User: The target is bacterial orotate phosphoribosyltransferase: MSQDQVLDIFRNSEALLEGHFRLTSGRHSNRYVQCAQVLQHPPYTERLSRHLAALLRKGVGLPDVVIGPAMGGILVAYEVGRALGVRAIFTEREKGLMTLRRNFVVRPGETVVVCEDVVTTGGSVREVIDVATAAGGRVAAVAALVDRSNGQVDFGVPFFAALSMEVLSWPPEECPLCKEGTPAIKPGSRT

The starting design is a 63-residue minibinder: QEEEKEELEAELEELEKELAKLMQKYNEKYGDDDDDFDAEDEELQKEMVDVLIEIMEVRARLQ

Predicted complex (target, then binder):
Amino acid sequence: MSQDQVLDIFRNSEALLEGHFRLTSGRHSNRYVQCAQVLQHPPYTERLSRHLAALLRKGVGLPDVVIGPAMGGILVAYEVGRALGVRAIFTEREKGLMTLRRNFVVRPGETVVVCEDVVTTGGSVREVIDVATAAGGRVAAVAALVDRSNGQVDFGVPFFAALSMEVLSWPPEECPLCKEGTPAIKPGSRT
Amino acid sequence: QEEEKEELEAELEELEKELAKLMQKYNEKYGDDDDDFDAEDEELQKEMVDVLIEIMEVRARLQ
Repeated sequence: MSQDQVLDIFRNSEALLEGHFRLTSGRHSNRYVQCAQVLQHPPYTERLSRHLAALLRKGVGLPDVVIGPAMGGILVAYEVGRALGVRAIFTEREKGLMTLRRNFVVRPGETVVVCEDVVTTGGSVREVIDVATAAGGRVAAVAALVDRSNGQVDFGVPFFAALSMEVLSWPPEECPLCKEGTPAIKPGSRT
Repeated sequence: QEEEKEELEAELEELEKELAKLMQKYNEKYGDDDDDFDAEDEELQKEMVDVLIEIMEVRARLQ
């Protein structure tokens, strides 16, 4: 799958917008990514996850299990696991703690791939790596639909992304797009 | 058997619509951050996970 085909999916689902945006944090940005817009389309999720599975198989081989954190990581792990023919499990937060529930297990010695929909800071992925490692698993790779970390994350293992993109953000008083005079809009408006 | 498949496919379609609705709600609240899920919204997590598990169960029966 080419990068242009990946971009077409994100554009056709309206998951990737360029412009001048006001984020929930109050910061301004030149791009907005909403992976739920992709994930609501099972065929797109399946196609992107097959692409990730191919990258994983080529890069690190076949894992024993794929795991992703709730929420978006569940769907990506499921579809990547389906594409690889391996089991897929997920973590959930329970009183703030990233946890395996529902009798899901990682067995000692199993190779693990951690899946996520979007990586910005990588915090949730690191928590899942810790859960898998504490169970005796060996995390071999991370896979995500979108890497928007701007190169600021290092998981200590290979990181594969269907789409890698730079997202710039600024406080409103420092926003160059405000200085250009275009108004900032809140993304997700339906008008 | 044909009726069961049609009923499972209809159930899957409804579950996928419900999931999309819940994902939209999640994205409106958290969609531009990869921050950890707020502990106060564990109820939304539970709703979404319950729907996802039903989807996976229905898909398994359709195989």

How does it sit on the target?

Model: All structures and binding changes here are predictions, not measurements. The binder uses two helices and their connecting loop. On the first helix, L19 and M23 meet target L75, and Y26 meets target M71. On the second, M48, V49, L52, I53 and M56 cover a hydrophobic target surface including M71, I74, L75, Y78 and F90. Binder E42 and Q45 hydrogen-bond to the target's backbone, while R59 forms a salt bridge with target E79.

User: Is a candidate with D to G at position 34, F to W at position 37 and I to L at position 53 a worse binder than the start?

Model: No, they're predicted to be comparable. Binder W37 reaches target M71, where phenylalanine had no lasting contact, and L53 keeps target F90 and R102. G34 gives up only a glancing contact. The start remains the incumbent, the best design so far.

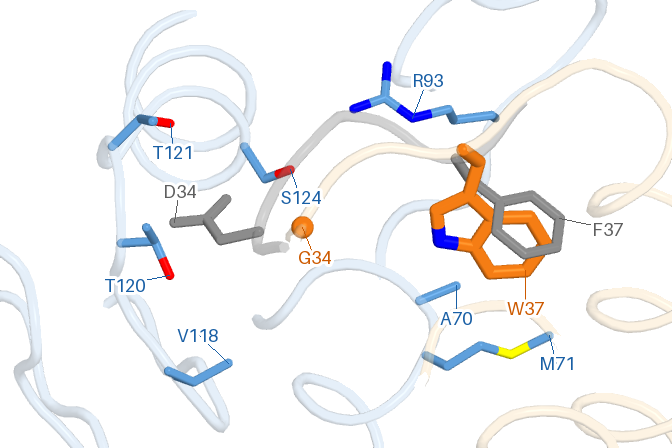
D to G at position 34 and F to W at position 37 near target M71 and V118, with old side chains gray, new ones orange and target residues blue. Only one of the repeated predictions is pictured each time, with dashes for its possible hydrogen bonds; a bond that most other predictions lack is treated as absent in the text.

User: Do N to T at position 27 and E to D at position 42 make a stronger binder?

Model: No, modelled binding is equivalent, so neither is kept. Binder T27 retains target Q34 but loses A36, and the shorter D42 drops the hydrogen bond to target K95, which appears dispensable.

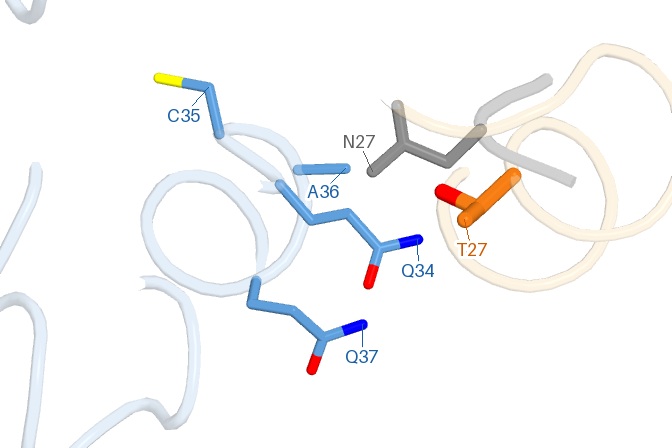
N to T at position 27, near target Q34 and A36.

User: Would you expect L to Q at position 19, K to Y at position 29, E to H at position 42 and M to F at position 56 to help?

Model: No, predicted engagement seems unaffected, and the incumbent stays. Binder F56 adds target I74, but Q19 only grazes target L75, H42 loses the backbone bond and Y29 finds no partner. Gains and losses may cancel.

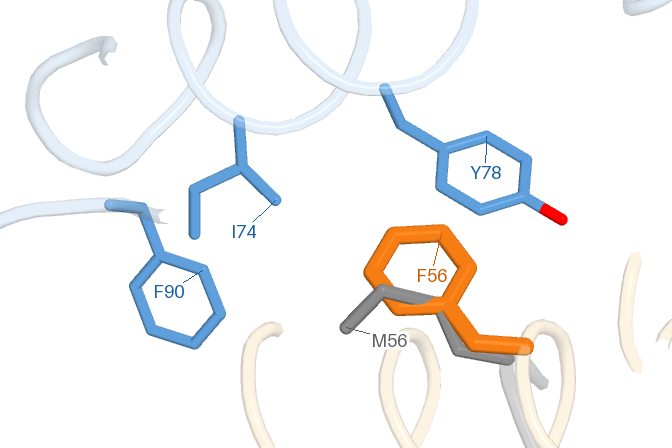
M to F at position 56, near target I74, Y78 and F90.

User: In deciding what to keep, should we expect worse binding from Q to L at position 24 with M to F at position 56?

Model: No, this candidate is predicted to bind better and becomes the incumbent. Binder L24 rests against target Q40, where glutamine had no stable contact, and F56 again spans target I74 and Y78. The ring plausibly suits that hydrophobic patch, though neither mutation is tested alone.

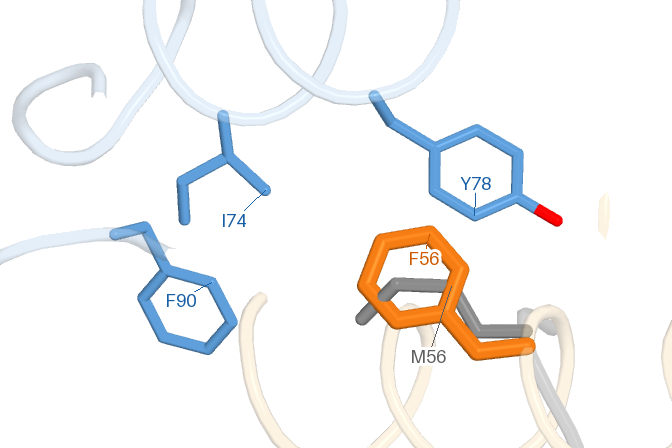
M to F at position 56, beside target I74, Y78 and F90.

User: Is binding worse with E to N at position 16, A to H at position 20, D to E at position 33 and I to L at position 53?

Model: No, it's computed to be better, and all four carry forward. Binder H20 and E33 add hydrogen bonds to target Q40 and S25 respectively, perhaps thanks to their longer reach. Position 53 trades target R102 for F90, while N16 eases away from target P42. Individual credit is unclear.

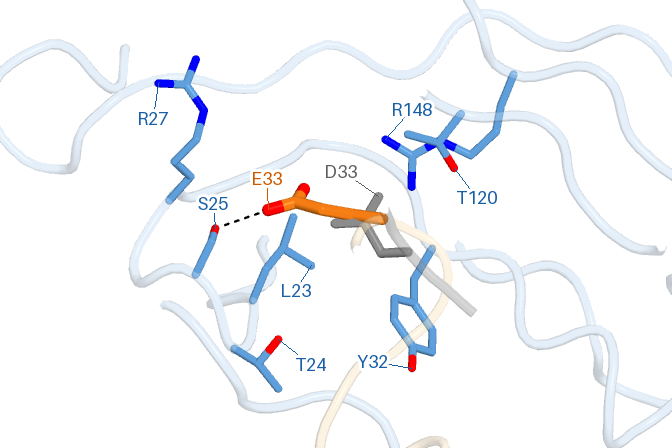
D to E at position 33, near target L23 and S25.

User: Is a candidate with H to N at position 20 and R to N at position 59 stronger than the incumbent?

Model: No, it's predicted to be weaker and is dropped. Binder N20 still hydrogen-bonds to target Q40, but N59 loses the salt bridge to target E79. That missing charge pair is a likely cause, although loop contacts also shift.

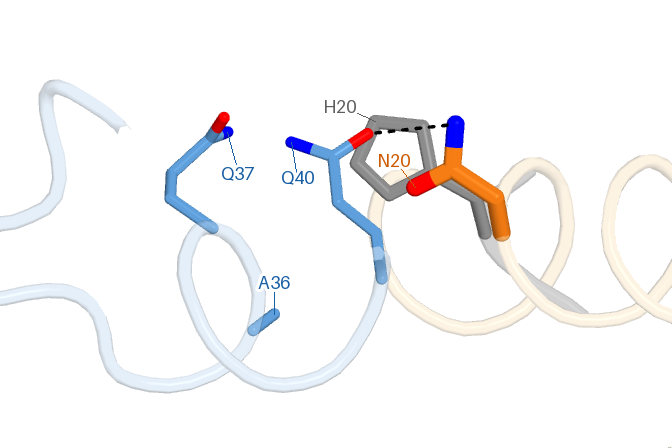
H to N at position 20, near target A36, Q37 and Q40.

User: Would L to I at position 19, L to R at position 52 and R to F at position 59 help engagement?

Model: No, they're expected to hinder it severely, so the incumbent stands. No reliable pose emerges, leaving only the old contacts as clues. Binder L52 lies against target I74 and L75, where a charge would probably be costly to bury, and F59 cannot form a salt bridge.

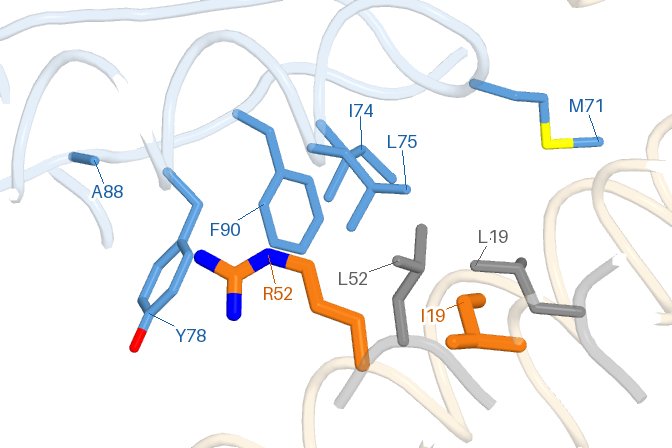
L to R at position 52 and L to I at position 19, near target I74 and L75.

User: Should D to F at position 32 with V to D at position 49 bind worse than the incumbent?

Model: Yes, far worse by prediction, and the pair is discarded. Its placement is uncertain, but binder V49 normally sits against target M71, F90 and E92. Aspartate there would put a negative charge beside nonpolar groups and another acid. The loop mutation may also contribute.

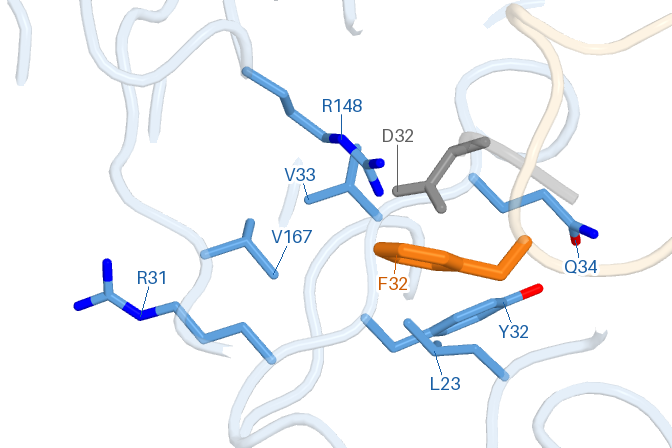
D to F at position 32, near target L23, Y32 and R148.

User: Is binding worse with E to Q at position 33, Q to F at position 45, F to G at position 56 and R to Y at position 59?

Model: Yes, computed binding is much worse, so none is kept. Without a trustworthy pose, the cause is conjecture. The binder gives up the glutamine that bonds to target R93, the ring covering target I74 and Y78, and the charge paired with target E79.

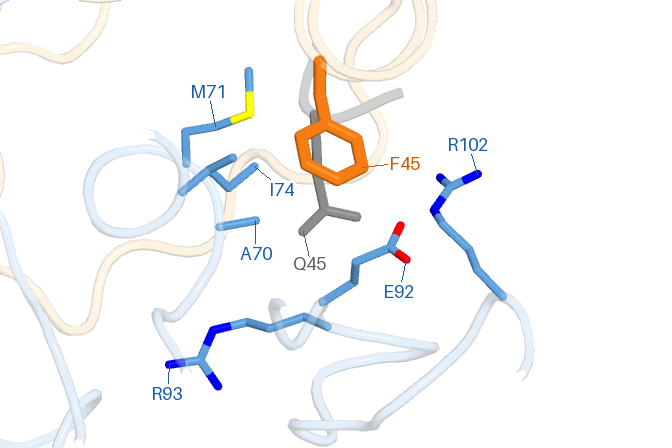
Q to F at position 45, near target M71, E92 and R93.

User: Does V to I at position 49 alone give a stronger binder?

Model: No, it's predicted to be equivalent, and valine stays. Both side chains touch target M71, F90 and E92, so the extra carbon seems merely tolerated.

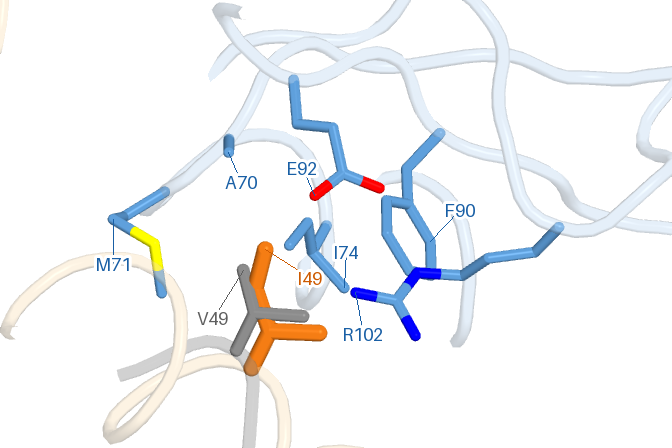
V to I at position 49, near target M71, F90 and E92.

User: Would you expect M to I at position 48 to help?

Model: Yes, it's expected to help, giving a new incumbent. Both residues touch target M71, which gains binder M23 and Y26 as neighbours and loses V49. A stiffer, branched side chain may organize that cluster, though the contacts don't settle the reason.

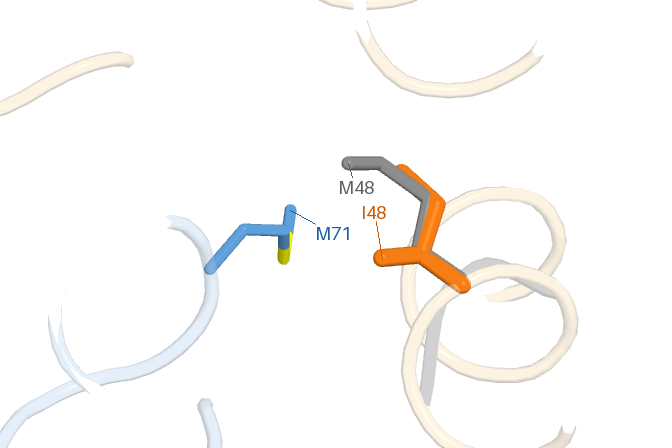
M to I at position 48, beside target M71.

User: Should we expect worse binding from M to K at position 23, E to K at position 33, L to I at position 52 and L to M at position 53?

Model: Yes, modelled binding is worse, so the incumbent holds. Binder K23 leaves target M71 for A36, K33 loses target L23 and S25, I52 loses target L75, and M53 loses target R102. Any of these losses could matter.

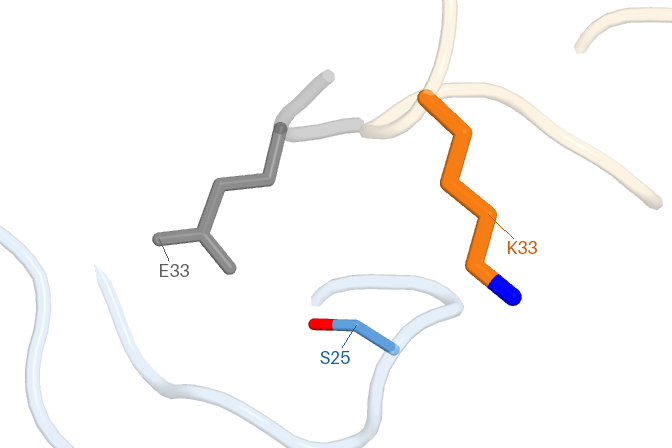
E to K at position 33 near target S25, with the old binder laid onto the new pose.

User: Is a candidate with Y to M at position 26 and D to G at position 35 worse?

Model: No, predicted binding is comparable, and the incumbent stays. Binder M26 keeps target M71. G35 sheds hydrogen bonds around target T120 to S124, but also removes a negative charge near target E116. That relief, or binder D32's new salt bridge to target R148, may compensate.

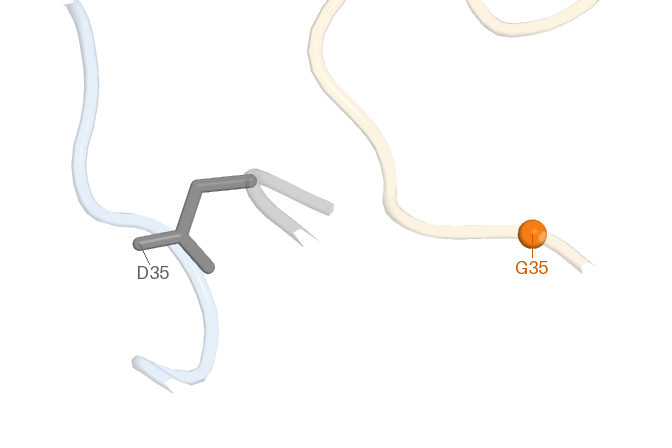
D to G at position 35, with the old binder laid onto the new pose and no target residue close enough to draw.

User: Do F to W at position 37, V to I at position 49 and V to I at position 51 make a stronger binder?

Model: Yes, it's predicted to be stronger, and all three are adopted. Binder F37 only brushed target R93, whereas the larger W37 lies across R93, K95 and G96. Binder I49 adds target A70 and I74, and I51 has no steady contact. Earlier candidates carrying W37 or I49 show no gain, so the benefit may depend on context or on I51.

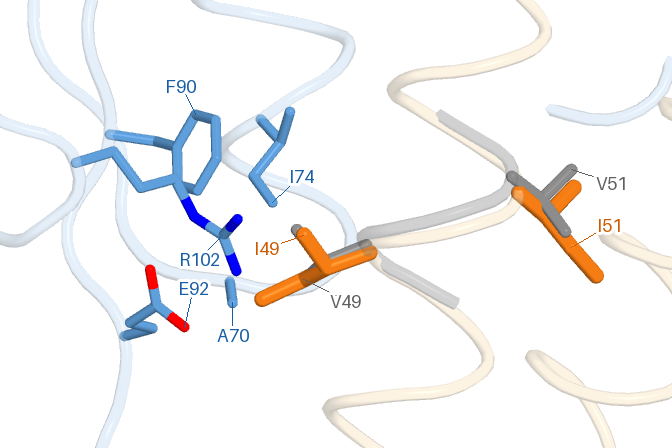
V to I at positions 49 and 51, with target A70, I74, F90 and E92.

User: Would H to E at position 20, E to K at position 42, L to R at position 53 and F to I at position 56 help?

Model: No, they're predicted to hinder engagement greatly and are rejected. No dependable pose is found. Binder R53 would bring a charge to target F90, near the positive R102, while losing H20's hydrogen bonds and F56's broad packing could add to the damage.

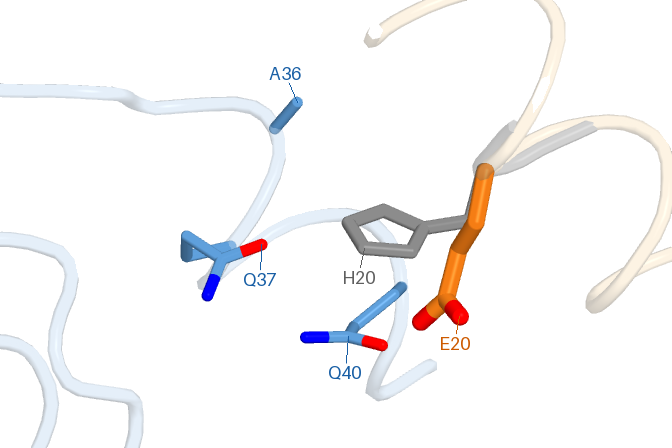
H to E at position 20 near target Q37 and Q40, with the candidate laid onto the earlier design's pose.

User: Which design is best overall?

Model: The incumbent, with N16, H20, L24, E33, W37, I48, I49, I51, L53 and F56, has a confidently modelled interface and is predicted to bind far better than the start. Its sequence is: QEEEKEELEAELEELNKELHKLMLKYNEKYGDEDDDWDAEDEELQKEIIDILLEIFEVRARLQ

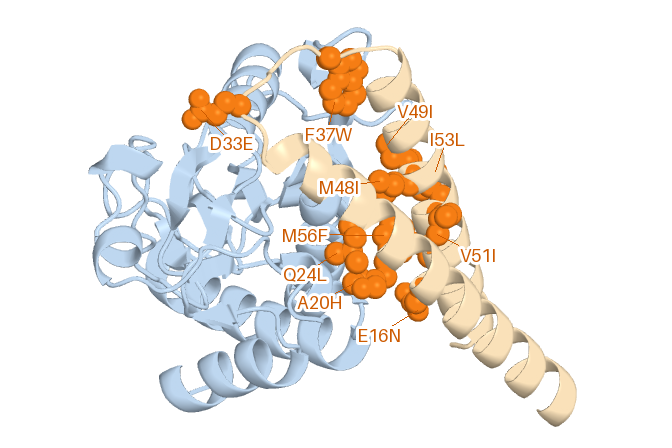
The final complex, with the target pale blue, the binder pale orange and side chains that differ from the start as orange spheres.

User: What does this target want from a binder?

Model: The predictions favor a hydrophobic face on the binder's second helix. Isoleucine at 48, the only gain traced to a single mutation, joins M23 and Y26 around target M71. Aliphatic side chains at 49, 52 and 53 and a ring at 56 cover target I74, L75, Y78 and F90, while the loop's W37 rests on target R93, K95 and G96.

Around that core, they favor polar partners: binder H20 for target Q37 and Q40, Q45 for the backbone of target R93, and a positive residue at 59 for target E79. Hydrogen bonds from binder positions 35 and 42 seem optional. The predictions argue against charges at 49, 52 or 53 and against losing R59, although each warning comes from candidates with several mutations.